The target was a helix-turn-helix domain protein from an unclassified Prochlorococcus.

Target sequence: MTPTNFLNTQQAAELLRVSGSWLRQRKAKKIFKPGTHYVYSTGNIYGTLLWHVIALQEWQRDQTCQLEAKPEINASRIETYCSGKD

Starting antibody Fv, numbered sequentially along each chain: VH: QVQLVQSGAEVKKPGASVKVSCKASGYDFLWAIINWVRQATGQGLEWMGGMYPLAGLTGYAQKFQGRVTMTTNTAISTAYMELSSLRSEDTAVYYCVRQRYKFTSDRYYSWRDPWGQGTLVTVSS VL: QSVLTQPPSASGTPGQRVTISCSGSSSKIGRLDISWYQQLPGTAPKLLIYSNNKRASGVPDRFSGSKSGTSASLAIGGLQSEDEADYYCAATSFYQVGYAVFGGGTRLTVL

Predicted structure:
Amino acid sequence: MTPTNFLNTQQAAELLRVSGSWLRQRKAKKIFKPGTHYVYSTGNIYGTLLWHVIALQEWQRDQTCQLEAKPEINASRIETYCSGKD
Amino acid sequence: QVQLVQSGAEVKKPGASVKVSCKASGYDFLWAIINWVRQATGQGLEWMGGMYPLAGLTGYAQKFQGRVTMTTNTAISTAYMELSSLRSEDTAVYYCVRQRYKFTSDRYYSWRDPWGQGTLVTVSS
Amino acid sequence: QSVLTQPPSASGTPGQRVTISCSGSSSKIGRLDISWYQQLPGTAPKLLIYSNNKRASGVPDRFSGSKSGTSASLAIGGLQSEDEADYYCAATSFYQVGYAVFGGGTRLTVL
């Protein structure tokens, strides 16, 4: 059974508008965590690498909010986007 | 304040379809999952499925696979649940509920709050 | 039939402490986070506890949750007449969008 929260590397890269290499780099640098941002489909290292879409998108939001910290040109739009962490 | 407001009660005949709406306000609609849960009179809660608007991801309970479709109109922050081939046992109150996640370095947290007010769907001939 | 088992009813008198159990028979349930909901008559469920033991905002501290193995408990201290309601446990999954399984519910009567 394929979990619905997970995509393979190609699908995840396309959704996030990054490269597969970019994703694998963050895995290799331990920026992305096993069991949080990605899993292996069968629980072994030879299974398909699957990426948790929601975890990756939350990670991207967190990084963006850190970079765009005040002052903001469009404060109301940024406030709504970043406040989703409540 | 976060609110989910659902469409009004429906009366349907067996074999028909019903589409219940759930309008969200007070949060970024794209960044939370909308769940649908139903409750027949005097019965417990039954999860039907969930929809993550930002990624267009859905997950349906096996019992409803093939009969349920969950969609959104993000321009008006509204989620929809459509159930087809209705039977009398589909008579229930249908709730939408927001589900949030929070991720930390080694785990996640998830919670369902708030719930919509519920939509009674009655299926009778 | 529910994967999560709750007693169908519970009762107590004002001021007492009541515990409602929620148990699973599957190892999947044992690794899932448990939440608790209160449903007053004629109303939608309200979140009390998430992630096994975290109180939702605005929930009094006399409500507490715990989990051990594949069993979870909701404790209500200082029981009040307004606590008369149905209580549901639920398990959620990291893997499937929105996934939840609900216990059968416990009707709490305050005598």

All structures and effects described here were predicted, and none came from a binding measurement.

## Design 1: heavy A55S

Heavy A55S, in CDR-H2, was predicted to weaken binding. The alanine had rested against L15 in a target helix, and with serine the complex could not be modelled with confidence. A hydroxyl probably fitted poorly beside leucine, which offers it no hydrogen bond. The starting design remained the parent sequence.

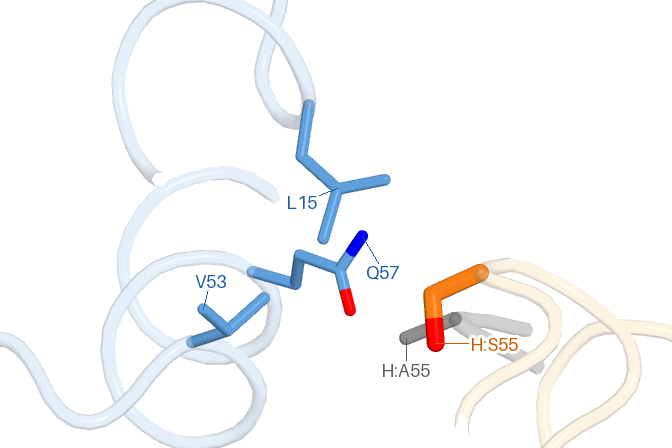
Heavy A55S with target L15, V53 and Q57, showing the old side chain in gray, the new one in orange and the target's residues in blue. Throughout, dashed lines are the polar contacts of just the one model drawn; the text goes by what most predictions agree on, which may be fewer bonds.

## Design 2: heavy W31Q

With heavy W31Q, in CDR-H1, predicted binding was weaker. Tryptophan had spread across target Q57, E58, R61 and Y81, whereas glutamine gave no reliable placement of the antibody. Even long polar residues have hydrocarbon stretches that a flat ring can cover, and a flexible amide was probably a poor substitute.

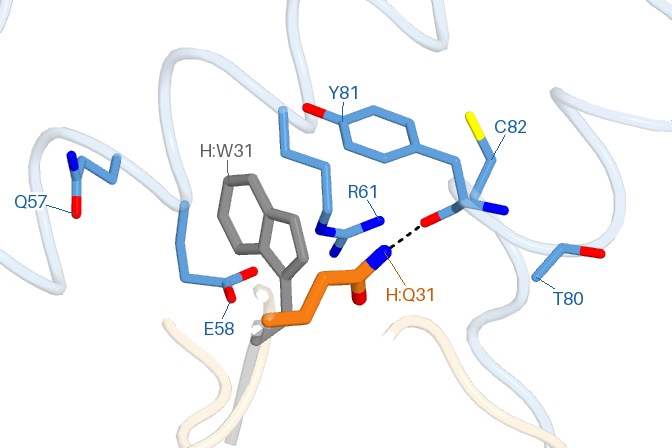
Heavy W31Q with target Q57, E58, R61 and Y81.

## Design 3: heavy R100D

The CDR-H3 mutation heavy R100D was disfavored by the calculation. Arginine had hydrogen-bonded to the backbone of target G84 and lain against D86, at the target's C-terminal end. The mutant's binding arrangement was uncertain. Aspartate is short, cannot donate that hydrogen bond, and may have been repelled by the acidic D86.

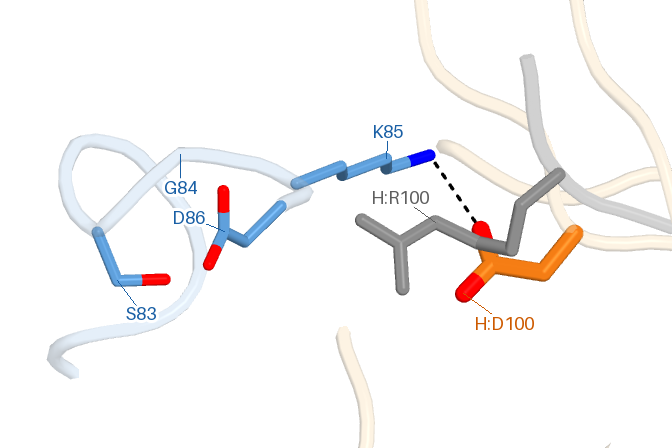
Heavy R100D with target G84, K85 and D86.

## Design 4: heavy chain unchanged, light Y95K

Light Y95K, in CDR-L3, came out behind in the prediction. The tyrosine had nestled against target P3 and F6 while its backbone paired with those of T4 and N5. Lysine yielded no trustworthy complex. It has the same backbone groups, so the likelier problem was replacing a ring with a charge beside two nonpolar residues.

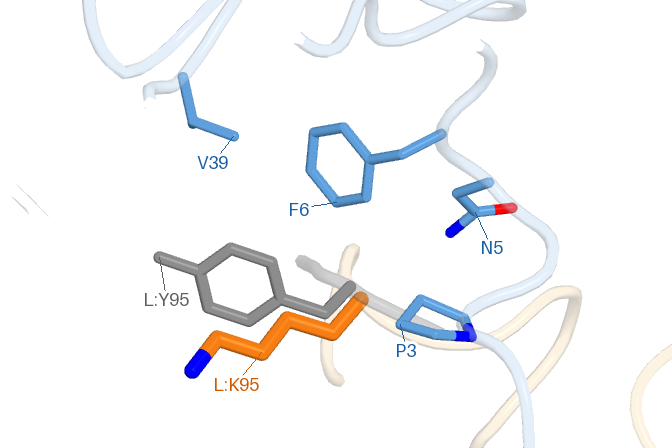
Light Y95K with target P3, N5 and F6.

## Design 5: heavy R100Y

Heavy R100Y gave weaker predicted binding, and the antibody's position on the target was unresolved. Tyrosine is large and can donate a hydrogen bond, but it evidently did not replace arginine beside target G84 and D86. Taken with the aspartate result, this suggested that arginine's positive charge or flexible reach mattered.

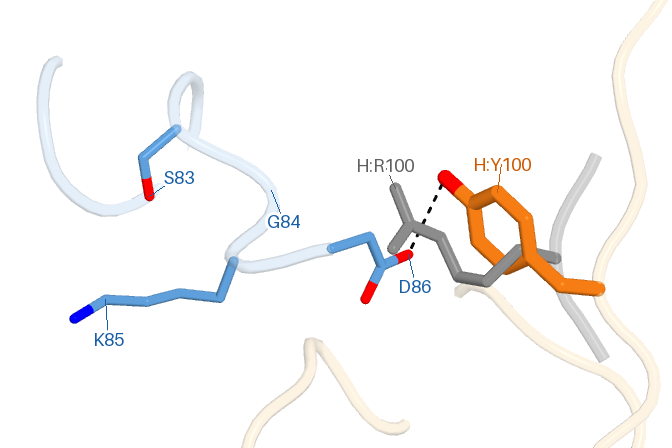
Heavy R100Y with target G84, K85 and D86.

## Design 6: heavy F103L

Heavy F103L, in CDR-H3, was disfavored by the calculation. Phenylalanine had sat against target H52 and the adjoining helix residues I54, A55 and E58. No dependable model emerged with leucine. Since both side chains are hydrophobic, this site probably called for the ring's size and flat shape as well.

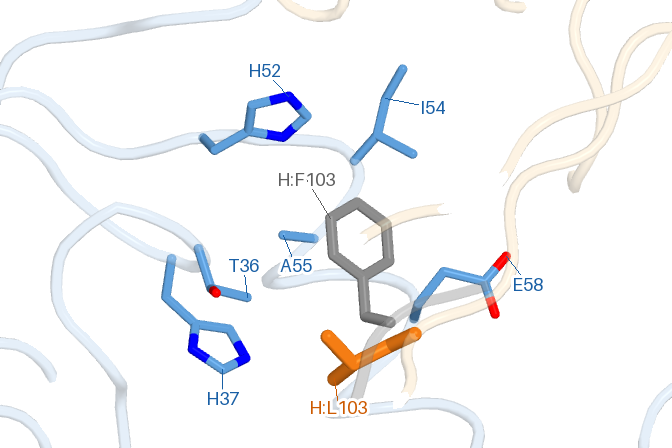
Heavy F103L with target H52, I54, A55 and E58.

## Design 7: heavy W31F

Heavy W31F left predicted binding about the same. The smaller ring kept target R61 and Y81 but gave up Q57 and E58, and heavy R100 lost its hydrogen bond to target G84. Compared with glutamine, this suggested that an aromatic face against R61 and Y81 was the important feature. The parent sequence kept tryptophan.

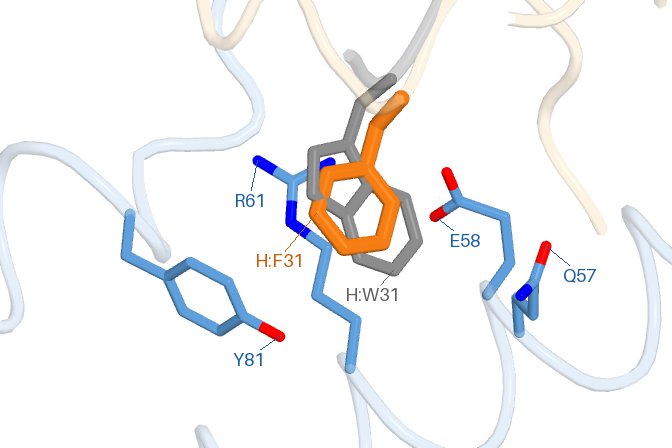
Heavy W31F with target Q57, E58, R61 and Y81.

## Design 8: heavy Y52K

For heavy Y52K, in CDR-H2, the prediction was weaker binding. Tyrosine had done two jobs on the target helix, leaning on I54 and Q57 and hydrogen-bonding to Q57. Lysine left the docking uncertain. It can donate hydrogen bonds, but probably could not supply a rigidly positioned donor and a broad nonpolar surface together.

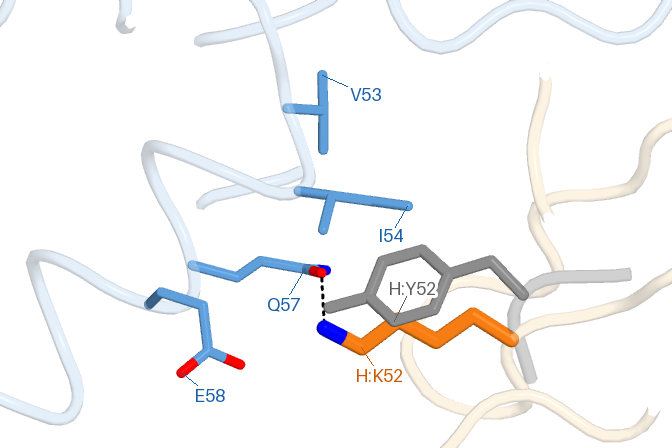
Heavy Y52K with target I54 and Q57.

## Design 9: heavy L57N

Heavy L57N, also in CDR-H2, came out behind the parent sequence in the prediction. Leucine had made a hydrophobic contact with target V53, and asparagine produced no convincing complex. The two are similar in size, so the likely cost was placing a polar amide against a valine.

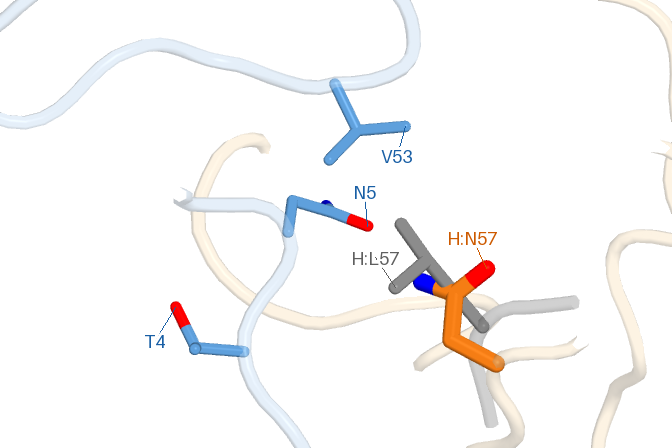
Heavy L57N with target T4, N5 and V53.

## Design 10: heavy T58I

Heavy T58I, in CDR-H2, was predicted to strengthen binding. Threonine and isoleucine both only grazed target T4, so direct contacts did not explain the gain. Elsewhere, light Y95 picked up target V39 and light V97 lost its nonpolar contact with target N5, hinting at a small shift in how the antibody sat. This design became the parent sequence.

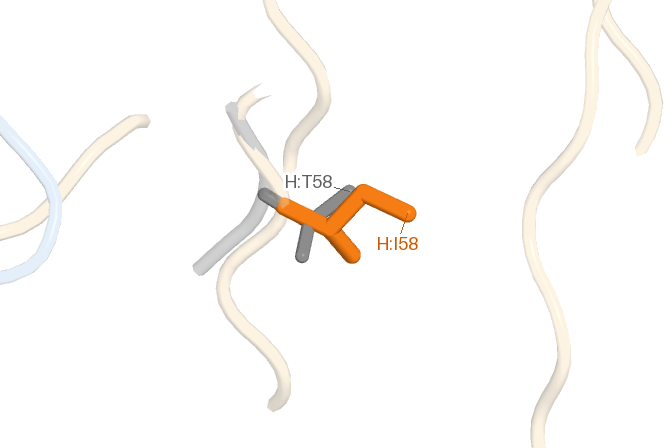
Heavy T58I, with no target residue close enough to be drawn.

## Design 11: heavy I58Y

With heavy I58Y, predicted binding was much weaker. Isoleucine had hardly reached target T4, yet tyrosine left no credible model of the complex. Lost target contacts could not account for that. Threonine and isoleucine are compact and beta-branched, and a bulky ring may have disturbed the antibody's own structure. Isoleucine stayed.

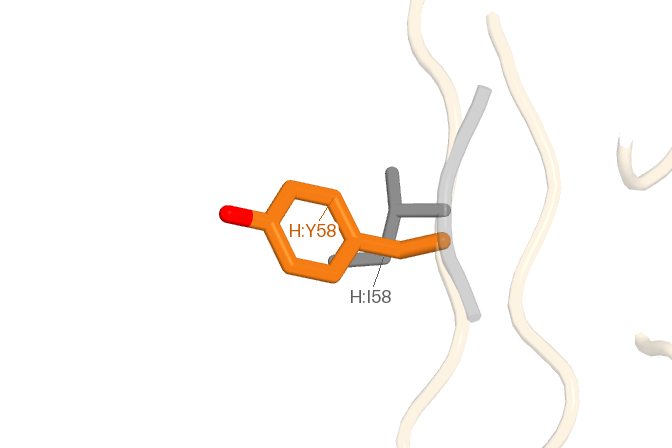
Heavy I58Y, with no target residue close enough to be drawn.

## Design 12: heavy L57V, I58L and R100T with light F94Y

Heavy L57V, I58L and R100T, combined with light F94Y in CDR-L3, were strongly disfavored by the calculation. In the parent sequence, heavy L57 met target V53, heavy I58 brushed target T4, and heavy R100 formed a salt bridge with target D86, though close to the like-charged R61. Light F94 lay against target F6, G35, T36 and H52.

The mutant could not be placed with confidence. Threonine could not have kept the salt bridge, but no single mutation could be blamed, and none was retained.

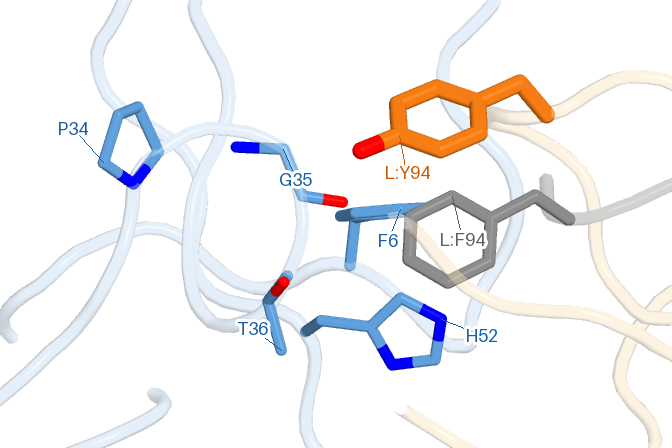
Light F94Y with target F6, G35, T36 and H52.

## Design 13: heavy G26E

Heavy G26E, in CDR-H1, made no appreciable difference to predicted binding. Glycine had been marginally in touch with target D86, and glutamate made no persistent contact. This peripheral position apparently tolerated a charge without gaining from it, and the parent sequence kept glycine.

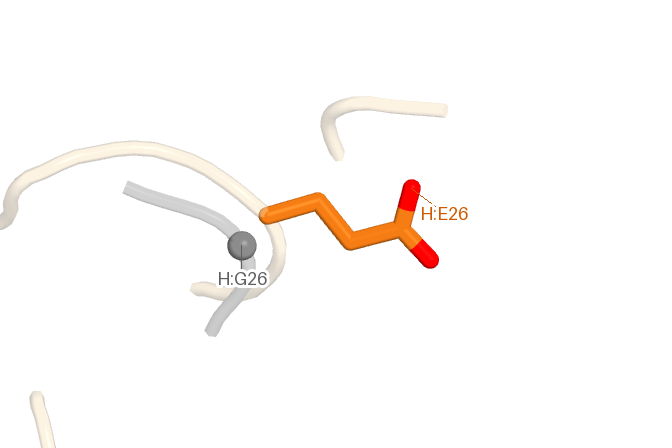
Heavy G26E, with no target residue close enough to be drawn.

## Design 14: light V97T

Light V97T, in CDR-L3, was favored by the calculation. Valine had rested on target T4 and hydrogen-bonded to it through the backbone. Threonine kept that bond and added side-chain hydrogen bonds to target T4 and N5, although light Y95 lost target V39. Swapping a methyl for a hydroxyl preserves the shape, and probably suited these polar neighbors better. The mutation joined heavy T58I in the parent sequence.

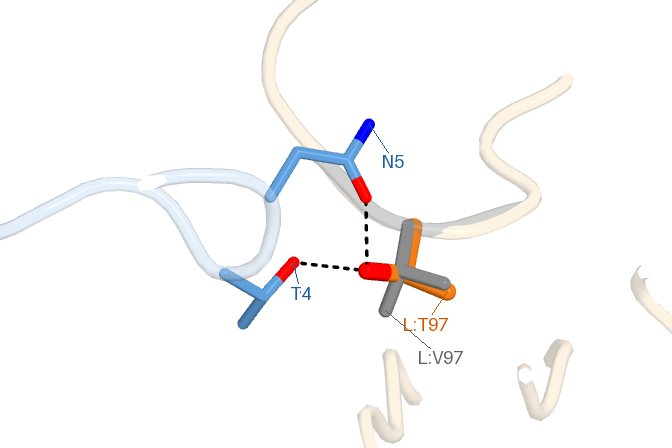
Light V97T with target T4 and N5.

## Design 15: light F94Y

On its own, light F94Y was predicted to weaken binding. Tyrosine kept phenylalanine's backbone hydrogen bonds to target N5 and H52 and its contacts with F6, G35, T36 and H52. It also reached target V39 and hydrogen-bonded to the backbone of G35 and T36. These added contacts did not explain the outcome, though stripping water from a hydroxyl can cost more than its new bonds repay. The parent sequence was unchanged.

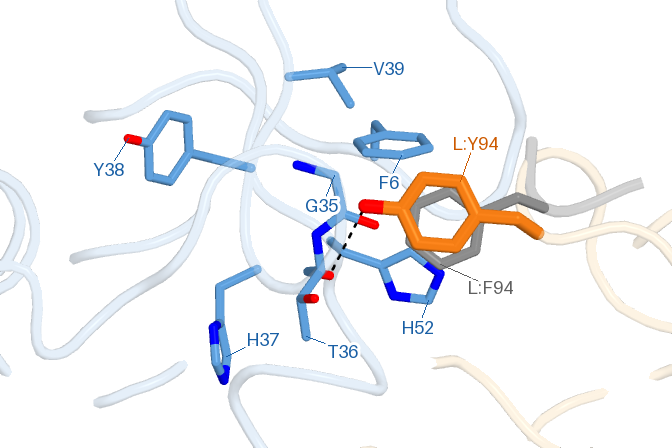
Light F94Y with target F6, G35, T36, V39 and H52.

## Design 16: heavy Y52F

Heavy Y52F came out far behind in the prediction. The ring still met target I54, but the hydrogen bond to target Q57 disappeared, as did one from heavy R100 to the backbone of target K85. Because only a hydroxyl was removed, the Q57 bond was probably a key anchor. With the lysine result, this argued for keeping both ring and hydroxyl.

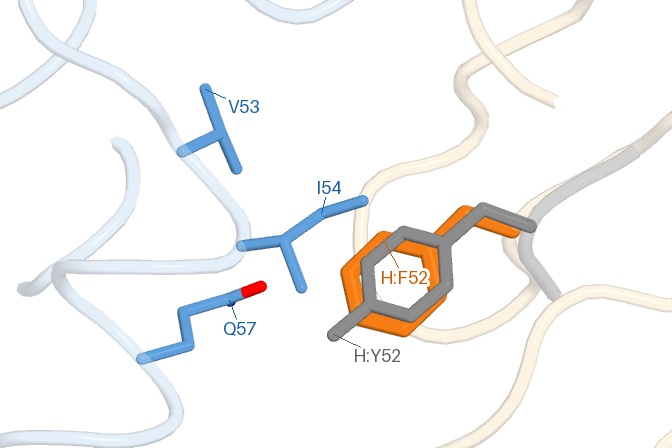
Heavy Y52F with target I54 and Q57.

## Design 17: heavy R107N and W111L with light F94Y and Q96E

Heavy R107N and W111L in CDR-H3, together with light F94Y and Q96E in CDR-L3, gave stronger predicted binding. The heavy mutations changed little at the interface: N107 lost arginine's faint contact with target T36, and L111 skimmed target D86, where tryptophan no longer had a stable contact. Light Y94 made the same contacts as in design 15. Light Q96 had only brushed target T4 and N5, whereas E96 lay against P3 and hydrogen-bonded to both the backbone and side chain of T4.

A carboxylate is a good acceptor for backbone amides and hydroxyls, making light Q96E a plausible contributor, but it was never tested alone. Light F94Y had been disfavored by itself, so it either depended on its companions or was offset by them. All four were carried into the parent sequence.

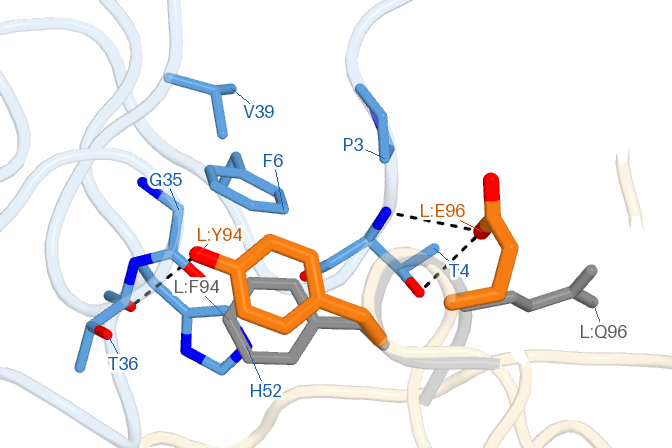
Light F94Y and Q96E with target P3, T4, F6, G35, T36, V39 and H52.

## Design 18: heavy K102F

Heavy K102F, in CDR-H3, was disfavored by the calculation. Lysine had made glancing contact with target E58, while phenylalanine settled against target K85 instead. A positive charge may have suited the nearby acidic target residues E58, D62 and D86 better than a ring did. Lysine was retained.

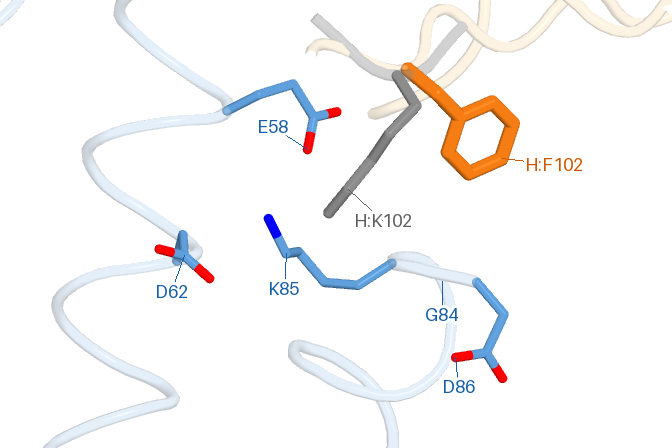
Heavy K102F with target E58, D62, K85 and D86.

## The resulting antibody

Design 17 was the best overall, with a confidently modelled interface and much stronger predicted binding than the starting design. It carried heavy T58I, R107N and W111L and light F94Y, Q96E and V97T.

Final sequence: VH: QVQLVQSGAEVKKPGASVKVSCKASGYDFLWAIINWVRQATGQGLEWMGGMYPLAGLIGYAQKFQGRVTMTTNTAISTAYMELSSLRSEDTAVYYCVRQRYKFTSDNYYSLRDPWGQGTLVTVSS VL: QSVLTQPPSASGTPGQRVTISCSGSSSKIGRLDISWYQQLPGTAPKLLIYSNNKRASGVPDRFSGSKSGTSASLAIGGLQSEDEADYYCAATSYYETGYAVFGGGTRLTVL

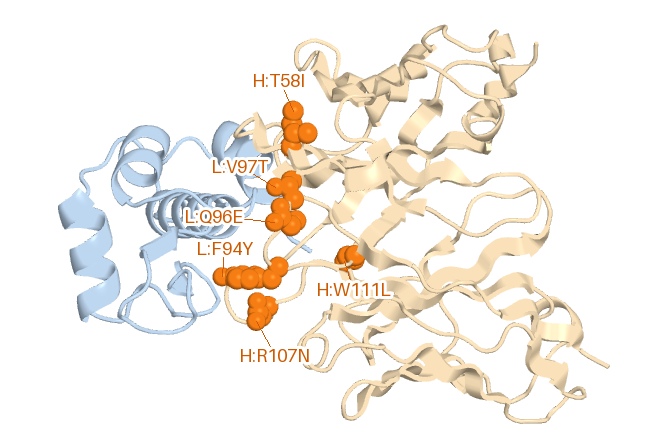
The whole final complex, with the target in pale blue, the antibody in pale orange and side chains that differ from the start as orange spheres.

## What the predictions favor

On the target helix running from V53 to R61, the predictions favored aromatic and nonpolar partners. These were tyrosine at heavy 52, with its hydroxyl on target Q57; phenylalanine at heavy 103, beside target H52 and I54; and tryptophan or phenylalanine at heavy 31, against target R61 and Y81. Heavy L57 covered target V53. Heavy I33 and Y101 met target I54, and heavy L54 met target Q57, but these three were never varied.

At the target's N-terminal loop, the favored pattern was rings beside P3 and F6 and hydrogen-bonding groups beside T4 and N5. Light 94 and 95 supplied the rings and backbone hydrogen bonds, and light T97 added a well-placed hydroxyl. Light Y94 and E96 were favored only as part of a combination.

At the edges, the calculation preferred isoleucine at heavy 58 and the existing basic residues at heavy 100 and 102, although none was a main contact in the final model. It argued against polar replacements at heavy 31, 55 and 57 or light 95, leucine at heavy 103, a bulky ring at heavy 58, and loss of the hydroxyl at heavy 52.